A surface crowded with arginines and lysines poses a chemical problem: its long, charged side chains are content in water, and a binder must repay the cost of displacing that water. The site considered here, on a DUF3795 domain-containing protein, mixes such residues with tyrosine rings and small nonpolar patches.

Target sequence: MSRISNNLVAPCGMNCGICQAYLRKENKCPGCFSGRKVNGEPIKCGRRLCKERKGDFCFECDKFPCDSIKRLDKRYREKYGMSEIENLEYIRDCGIEKFVKHEQKKWQSDKGTLCVQDKKYYK

Starting design, a helical minibinder of 79 residues: QIVDFDEIESKIFDFLQQNQGYGRNMDIFFALEAAADEVPEGTLEEIAQALYDNLKFYGITSVSLEELYEKMEQALQQQ

Predicted complex (target, then binder):
């Protein structure tokens, strides 16, 4: 079982360590900081590629929370019960290390990692 | 007519899941997210074109632009 780590937390606040695309055996996504590609092309993502962000995370932008992050957050809340904006606020207020430890306790156990999209455990 | 992508997205996702084989669900999700990034609001023609292009980017080529447009029209009528 791979432990959730700092480098699996995307600029948008997504924990890639609980994403089905990262957890699956076939056609794995390596996470947003690993330069995920599809058919030799870079993945298109407005938050990862944003030029207005002044640091590693969207909360490091004067416009935070902008329409782009609000739209992503709404989709995840409605489909998967998870909020990128809440994650970003946690990281901003408490730091990345505390956030990662919190996510490890929430999503990882002896059963493996709980996937946010399909609610299955992955070892 | 300007349509909010979010109004039709869930039904289009369901259609694409039924149309595709095992293991494609996250590629469909990524294509939908990319299309929504590019055209969060627009005409159905604009939204369908953006989704069609992104589905091809993610290797999903079995659904035509005309099919997408028709399903989007149907999704709006079901609201």

All structures are computed, and whether a swap raises or lowers binding is a prediction that no experiment has checked. Each candidate is made from the best design so far and compared with it. Swaps always refer to the binder.

Asn25Gln, in helix 2, is predicted to boost binding greatly. The asparagine has no steady contact, whereas the glutamine lies against the target's Tyr80 and hydrogen-bonds to it. Binder Ser10 and Phe29 also pick up contacts with target Lys79. The extra methylene probably lets this position reach the target, and the swap is carried forward.

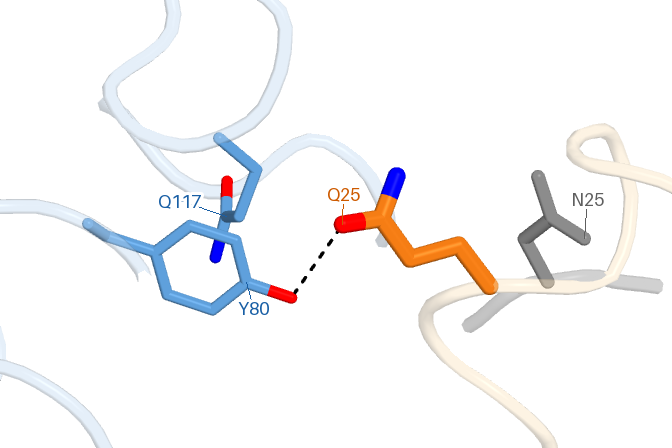
Asn25Gln near target Tyr80 and Gln117, with the old side chain gray, the new one orange and target residues blue. In every panel, a dashed line is a polar contact in that particular model; the discussion ignores those that don't recur across predictions.

Phe57Gln, in helix 3, is predicted to be tolerated. The ring's packing against target Val38, Glu41 and Ile43 gives way to a backbone hydrogen bond with target Asn39. The ring seems dispensable on this loop, but with no advantage the swap is not kept.

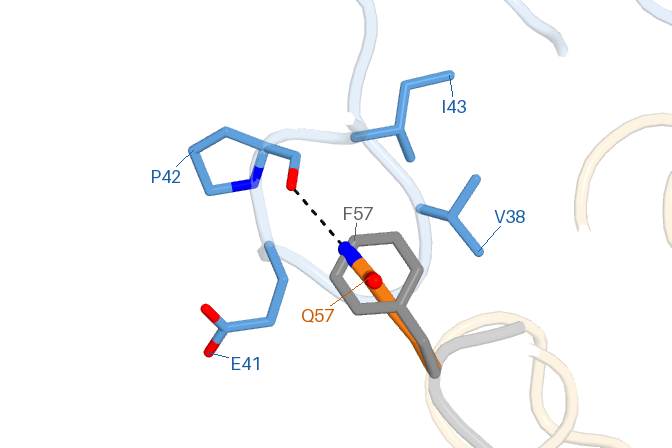
Phe57Gln with target Val38, Glu41, Pro42 and Ile43.

For Glu70Ala, in helix 4, no change in binding is predicted. Neither side chain holds a contact with the target, although binder Gln25 stops packing against target Tyr80 in this model. Glu70 stays.

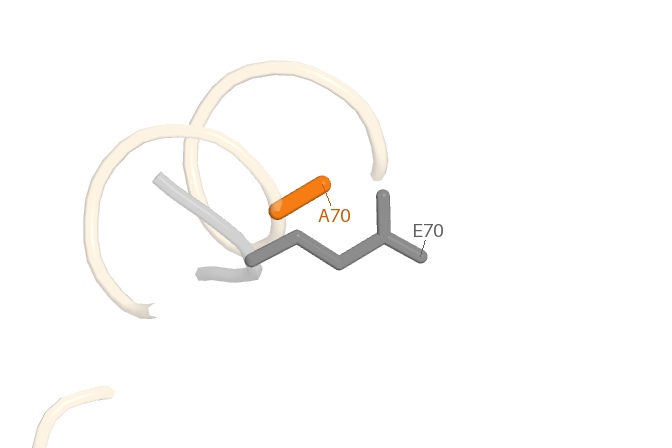
Glu70Ala, with no target residue close enough to draw.

Asp6Glu in helix 1, Glu38Lys in helix 2 and Phe57Leu together bring a large predicted loss. Position 6 shifts from target Arg71 and Arg75 to Lys74, Lys38 forfeits the salt bridge to target Lys44, and Leu57 retains only target Glu41. Reversing a charge beside a lysine is a plausible cause, though it is not tested alone. All are dropped.

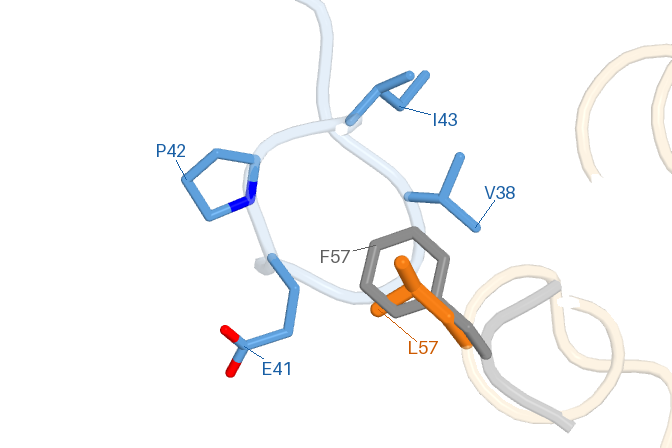
Phe57Leu with target Val38, Glu41, Pro42 and Ile43.

Gly23Glu, Leu32Ile and Glu33Asp, all in helix 2, are predicted to be advantageous. Glu33 pairs with target Arg47 and rests on Leu72; the shorter Asp33 bridges both Arg47 and Arg75. Glu23 only grazes target Gln20 and Arg24, and Ile32 grazes Arg75. Elsewhere, binder Asp37 gains a hydrogen bond to target Ser68, while helix 1 rearranges its salt bridges. A carboxylate shared between arginines may explain the gain, but the credit belongs to the set, which is carried forward.

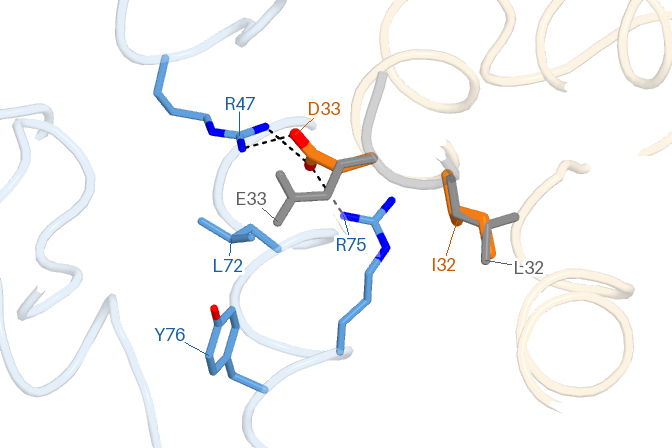
Glu33Asp and Leu32Ile with target Arg47, Leu72, Arg75 and Tyr76.

Gln25Leu is predicted to leave binding about the same. The hydrogen bond to target Tyr80 is exchanged for packing against target Gln117. That bond is therefore unlikely to be essential, and reaching the target by either route may suffice. Gln25 remains.

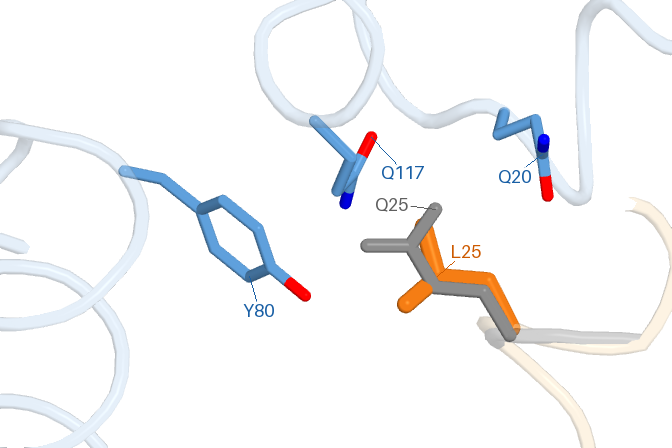
Gln25Leu with target Gln20, Tyr80 and Gln117.

Met26Phe in helix 2, Pro40Ala in the following loop and Tyr58Ile in helix 3 are predicted to diminish binding sharply. Phe26 keeps the methionine's contacts with target Cys19, Gln20 and Ala21 and adds a backbone hydrogen bond to Gln20, but loses Gln117. Ile58 no longer packs firmly on target Val38, and position 40 remains marginal. Binder Phe30 leaves target Ala21 for Ile43 and Lys44, and binder Asn54 loses its bond to Lys44. A rigid ring may fit poorly where flexible methionine sits, although the swaps cannot be separated. None is kept.

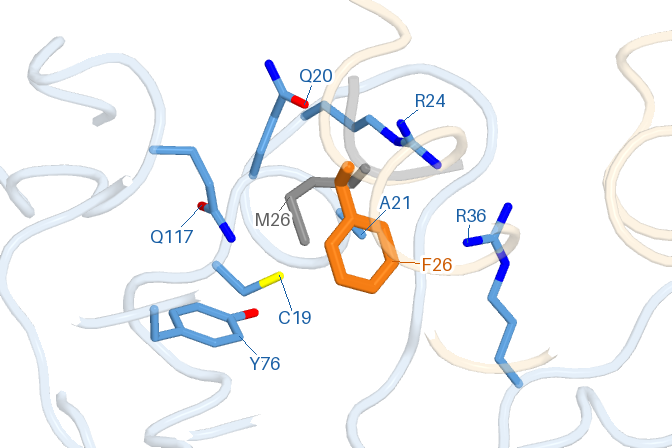
Met26Phe with target Cys19, Gln20, Ala21, Arg24, Arg36, Tyr76 and Gln117.

A predicted loss follows Glu9Lys, in helix 1. The lysine still lies along target Arg75, but cannot form the glutamate's salt bridge and brings positive charge close to target Arg71. Binder Asp33 also loses target Arg75, and binder Asp37 loses target Ser68. Repulsion probably unsettles this polar network, and the swap is discarded.

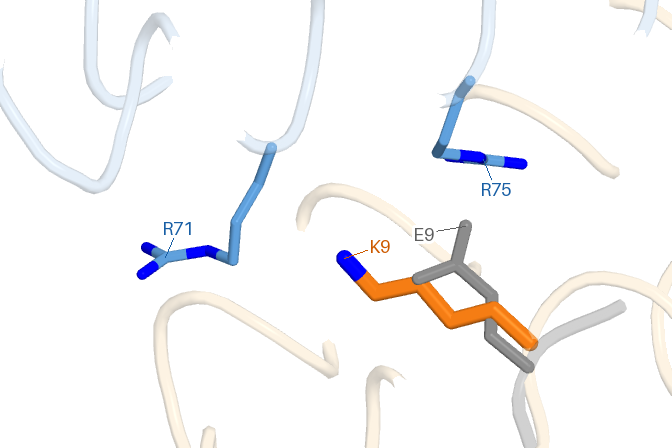
Glu9Lys with target Arg71 and Arg75.

Phe57Ile is predicted to be neutral. The smaller side chain keeps target Glu41 and Lys44 while releasing Val38 and Ile43, again suggesting that the ring contributes little. The best design so far is unchanged.

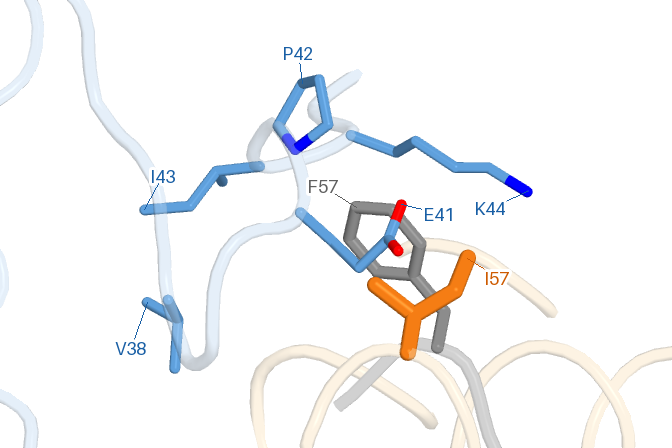
Phe57Ile with target Val38, Glu41, Pro42, Ile43 and Lys44.

Asn19Lys in helix 1, Tyr22Ala in helix 2 and Phe57Gln give a predicted gain. Position 19 has no steady contact before or after. Tyr22 only brushes target Gln20, whereas Ala22 makes a backbone hydrogen bond with it, and Gln57 gives up the ring's packing to graze target Lys44. Binder Met26 now reaches target Tyr80, and the helix 1 contacts reshuffle, pairing binder Asp6 with target Arg75 and binder Glu9 with target Lys79. Since Phe57Gln alone was neutral in an earlier design, the other swaps are likelier contributors, perhaps because a small residue at 22 allows a closer approach. All three are carried forward.

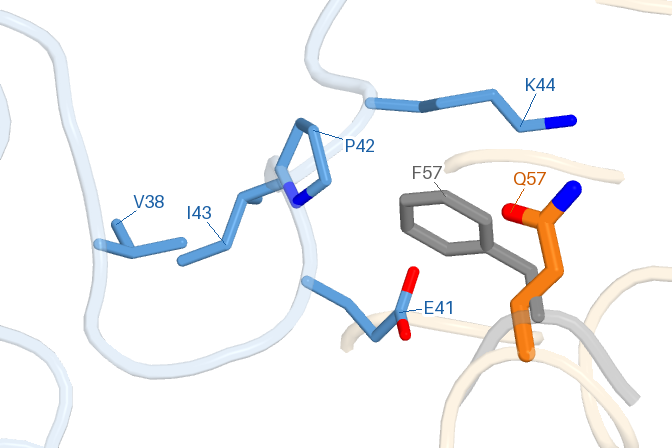
Phe57Gln with target Val38, Glu41, Pro42, Ile43 and Lys44.

Gln25Asn, Asp27Lys in helix 2 and Pro40Ile are predicted to be severely damaging. The model cannot place this candidate on the target with confidence, so its contacts are unknown. The swaps remove the glutamine that reaches target Tyr80 and put a positive charge where aspartate pairs with target Arg24; either could matter. Pro40 makes only a glancing contact with target Arg71. The set is dropped.

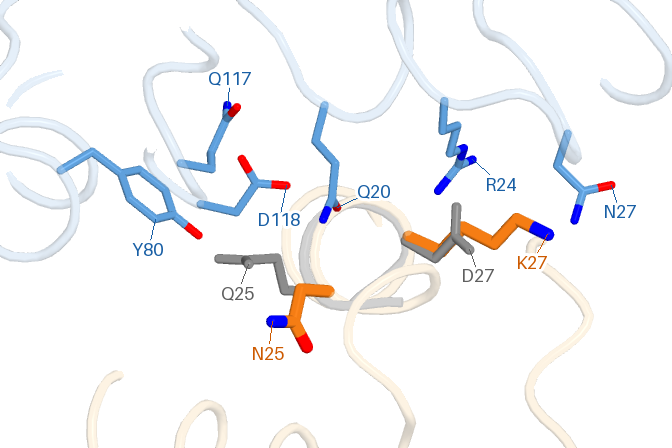
Gln25Asn and Asp27Lys, laid onto the earlier design's pose, with target Gln20, Arg24, Asn27, Tyr80, Gln117 and Asp118.

Ala22Ser is predicted to be tolerated. The backbone hydrogen bond to target Gln20 persists, as suits an interaction that needs no particular side-chain group. Ala22 is retained.

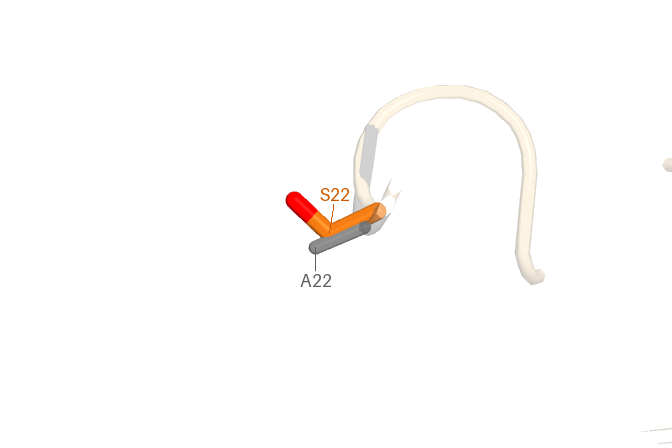
Ala22Ser, with no target residue close enough to draw.

With Asp33Met, Ala34Glu and Asp37Glu, all in helix 2, a large loss is predicted. Met33 packs among target Arg47, Arg71, Leu72 and Arg75 but cannot supply the aspartate's salt bridges. Glu34 reaches much further than alanine, to target Cys45, the Gly46 backbone and Arg47, and Glu37 preserves the aspartate's polar contacts. However, binder Phe29 loses target Leu72, and the binder's Arg24 approaches the target's Arg24. Added contacts apparently fail to offset crowding or lost charge pairing, and the candidate is set aside.

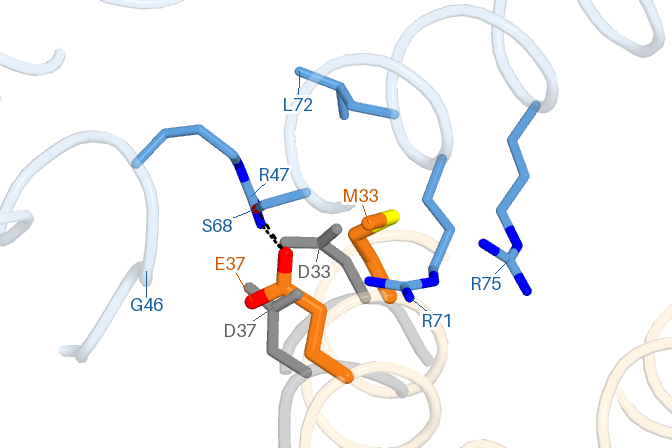
Asp37Glu and Asp33Met with target Gly46, Arg47, Ser68, Arg71, Leu72 and Arg75.

Ala36Phe in helix 2, Glu38Asn and Gln57Lys are predicted to diminish binding. Phe36, like alanine, only skims target Arg71. Asn38 loses the salt bridge to target Lys44, while Lys57 rests on target Glu41 with its charge near that same lysine. Replacing attraction with repulsion around Lys44 is a reasonable but unisolated explanation. The swaps are not adopted.

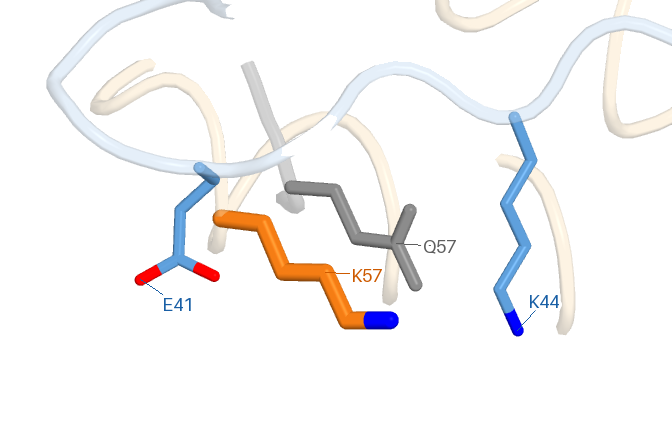
Gln57Lys with target Glu41 and Lys44.

Glu9Gln makes little predicted difference. Glutamine keeps the packing on target Arg75, and the lost salt bridge to target Lys79 is taken up by binder Asp14. Position 9 thus seems to accept a neutral side chain more readily than a positive one. Glu9 stays.

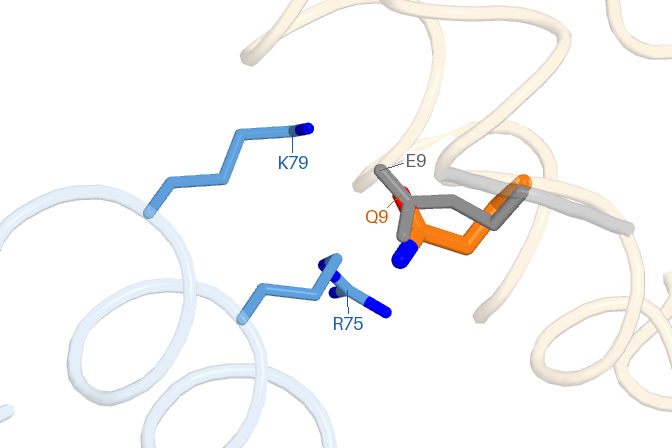
Glu9Gln with target Arg75 and Lys79.

Glu23Met, Gln25Met and Asp27Tyr produce a large predicted loss. Met23 packs on target Arg24 and Glu26, where glutamate has little contact, and Met25 trades target Tyr80 for Gln117. Tyr27 abandons the salt bridge to target Arg24 for Arg36, Val38 and Ile43, and binder Ala22 loses its bond to target Gln20. Because leucine made a similar trade at 25 without predicted cost, removing the acids near target Arg24 is the more suspect change. None is retained.

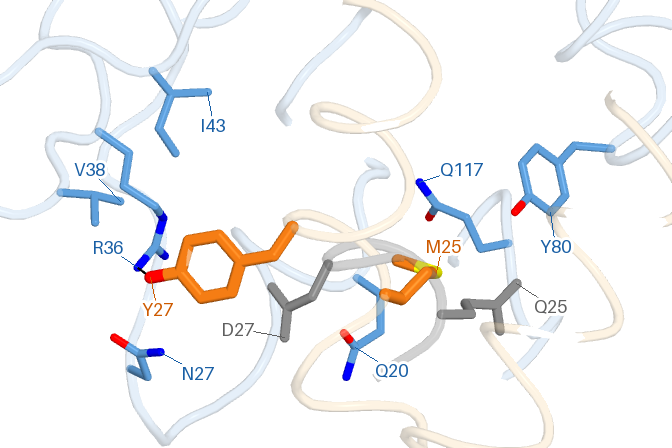
Gln25Met and Asp27Tyr with target Gln20, Asn27, Arg36, Val38, Ile43, Tyr80 and Gln117.

Phe13Tyr in helix 1, Ala36Glu and Pro40Gln are predicted to be damaging. Tyr13 keeps the packing on target Lys79 and adds a hydrogen bond to Tyr80, Glu36 forms new salt bridges with target Arg71 and Arg75, and position 40 stays peripheral. Meanwhile, binder Gln25 and Met26 lose contacts with target Tyr80, and binder Phe29 leaves Lys79. The new hydroxyl may compete with established partners, though the contacts do not settle the cause. The set is dropped.

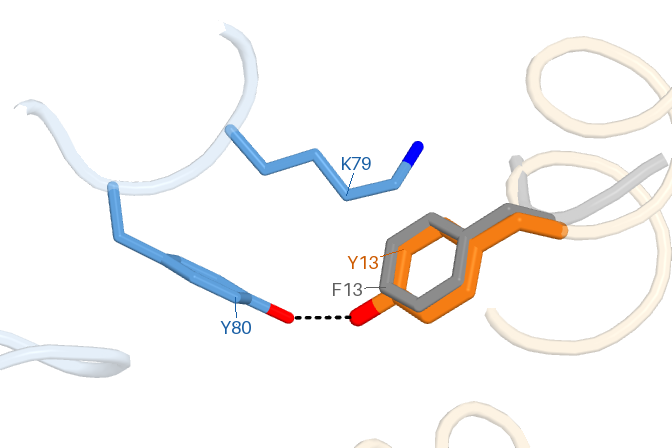
Phe13Tyr with target Lys79 and Tyr80.

Asn54Asp, Gln57His and Tyr58Val, all in helix 3, are predicted to be tolerated. The hydrogen bond from position 54 to target Lys44 becomes a salt bridge, His57 reaches target Glu41 and the Pro42 backbone, and Val58 makes only light contact, as tyrosine does. This edge of the interface appears permissive, and the best design so far stands.

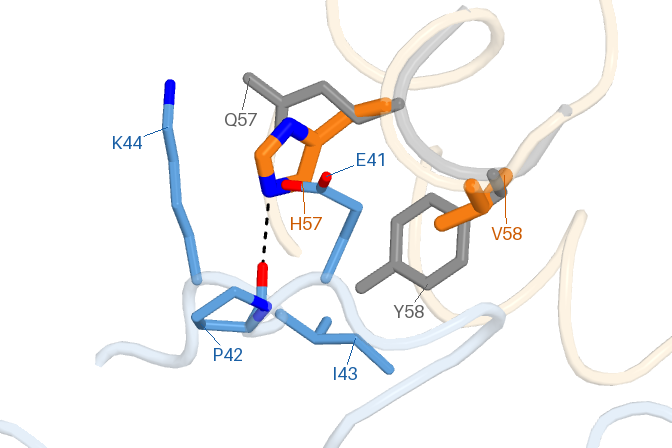
Gln57His and Tyr58Val with target Glu41, Pro42, Ile43 and Lys44.

Asp37Leu is predicted to diminish binding greatly. The aspartate bridges target Arg47 and Arg71 and hydrogen-bonds to Ser68, whereas leucine merely rests on target Gly46. This single swap suggests that a hydrocarbon cannot replace a carboxylate among these polar groups, and Asp37 is kept.

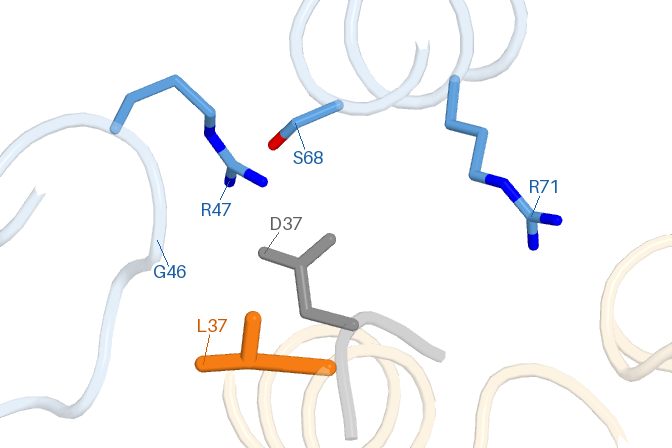
Asp37Leu with target Gly46, Arg47, Ser68 and Arg71.

The best design overall carries Asn19Lys, Tyr22Ala, Gly23Glu, Asn25Gln, Leu32Ile, Glu33Asp and Phe57Gln. Its interface is modelled with confidence, and it is predicted to bind far better than the starting design.

Final sequence: QIVDFDEIESKIFDFLQQKQGAERQMDIFFAIDAAADEVPEGTLEEIAQALYDNLKQYGITSVSLEELYEKMEQALQQQ

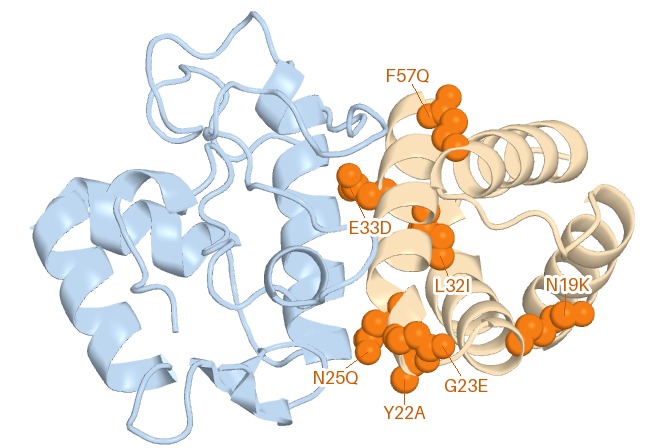
The final complex, with the target pale blue, the binder pale orange and side chains that differ from the start as orange spheres.

The predictions favor a binder whose helix 2 presents a nonpolar patch flanked by acids. Binder Met26, Phe29 and Phe30 cover target Ala21, Leu72, Tyr76 and Tyr80, while position 25 needs enough reach to touch the target, as glutamine or leucine does. Alanine or serine suits position 22. Among the acids, binder Asp37, between target Arg47 and Arg71, has the clearest support. Evidence from combined swaps also favors binder Asp33 facing target Arg47 and Arg75, Asp27 facing Arg24, and Glu38 facing Lys44. Helix 1 lends support along target Arg75 and Lys79, with glutamate or glutamine at binder position 9, whereas position 57 accepts varied uncharged side chains. The predictions disfavor positive charge near the target's arginines and lysines, nonpolar replacements for the central acids, and new contacts won at the expense of those around target Tyr80.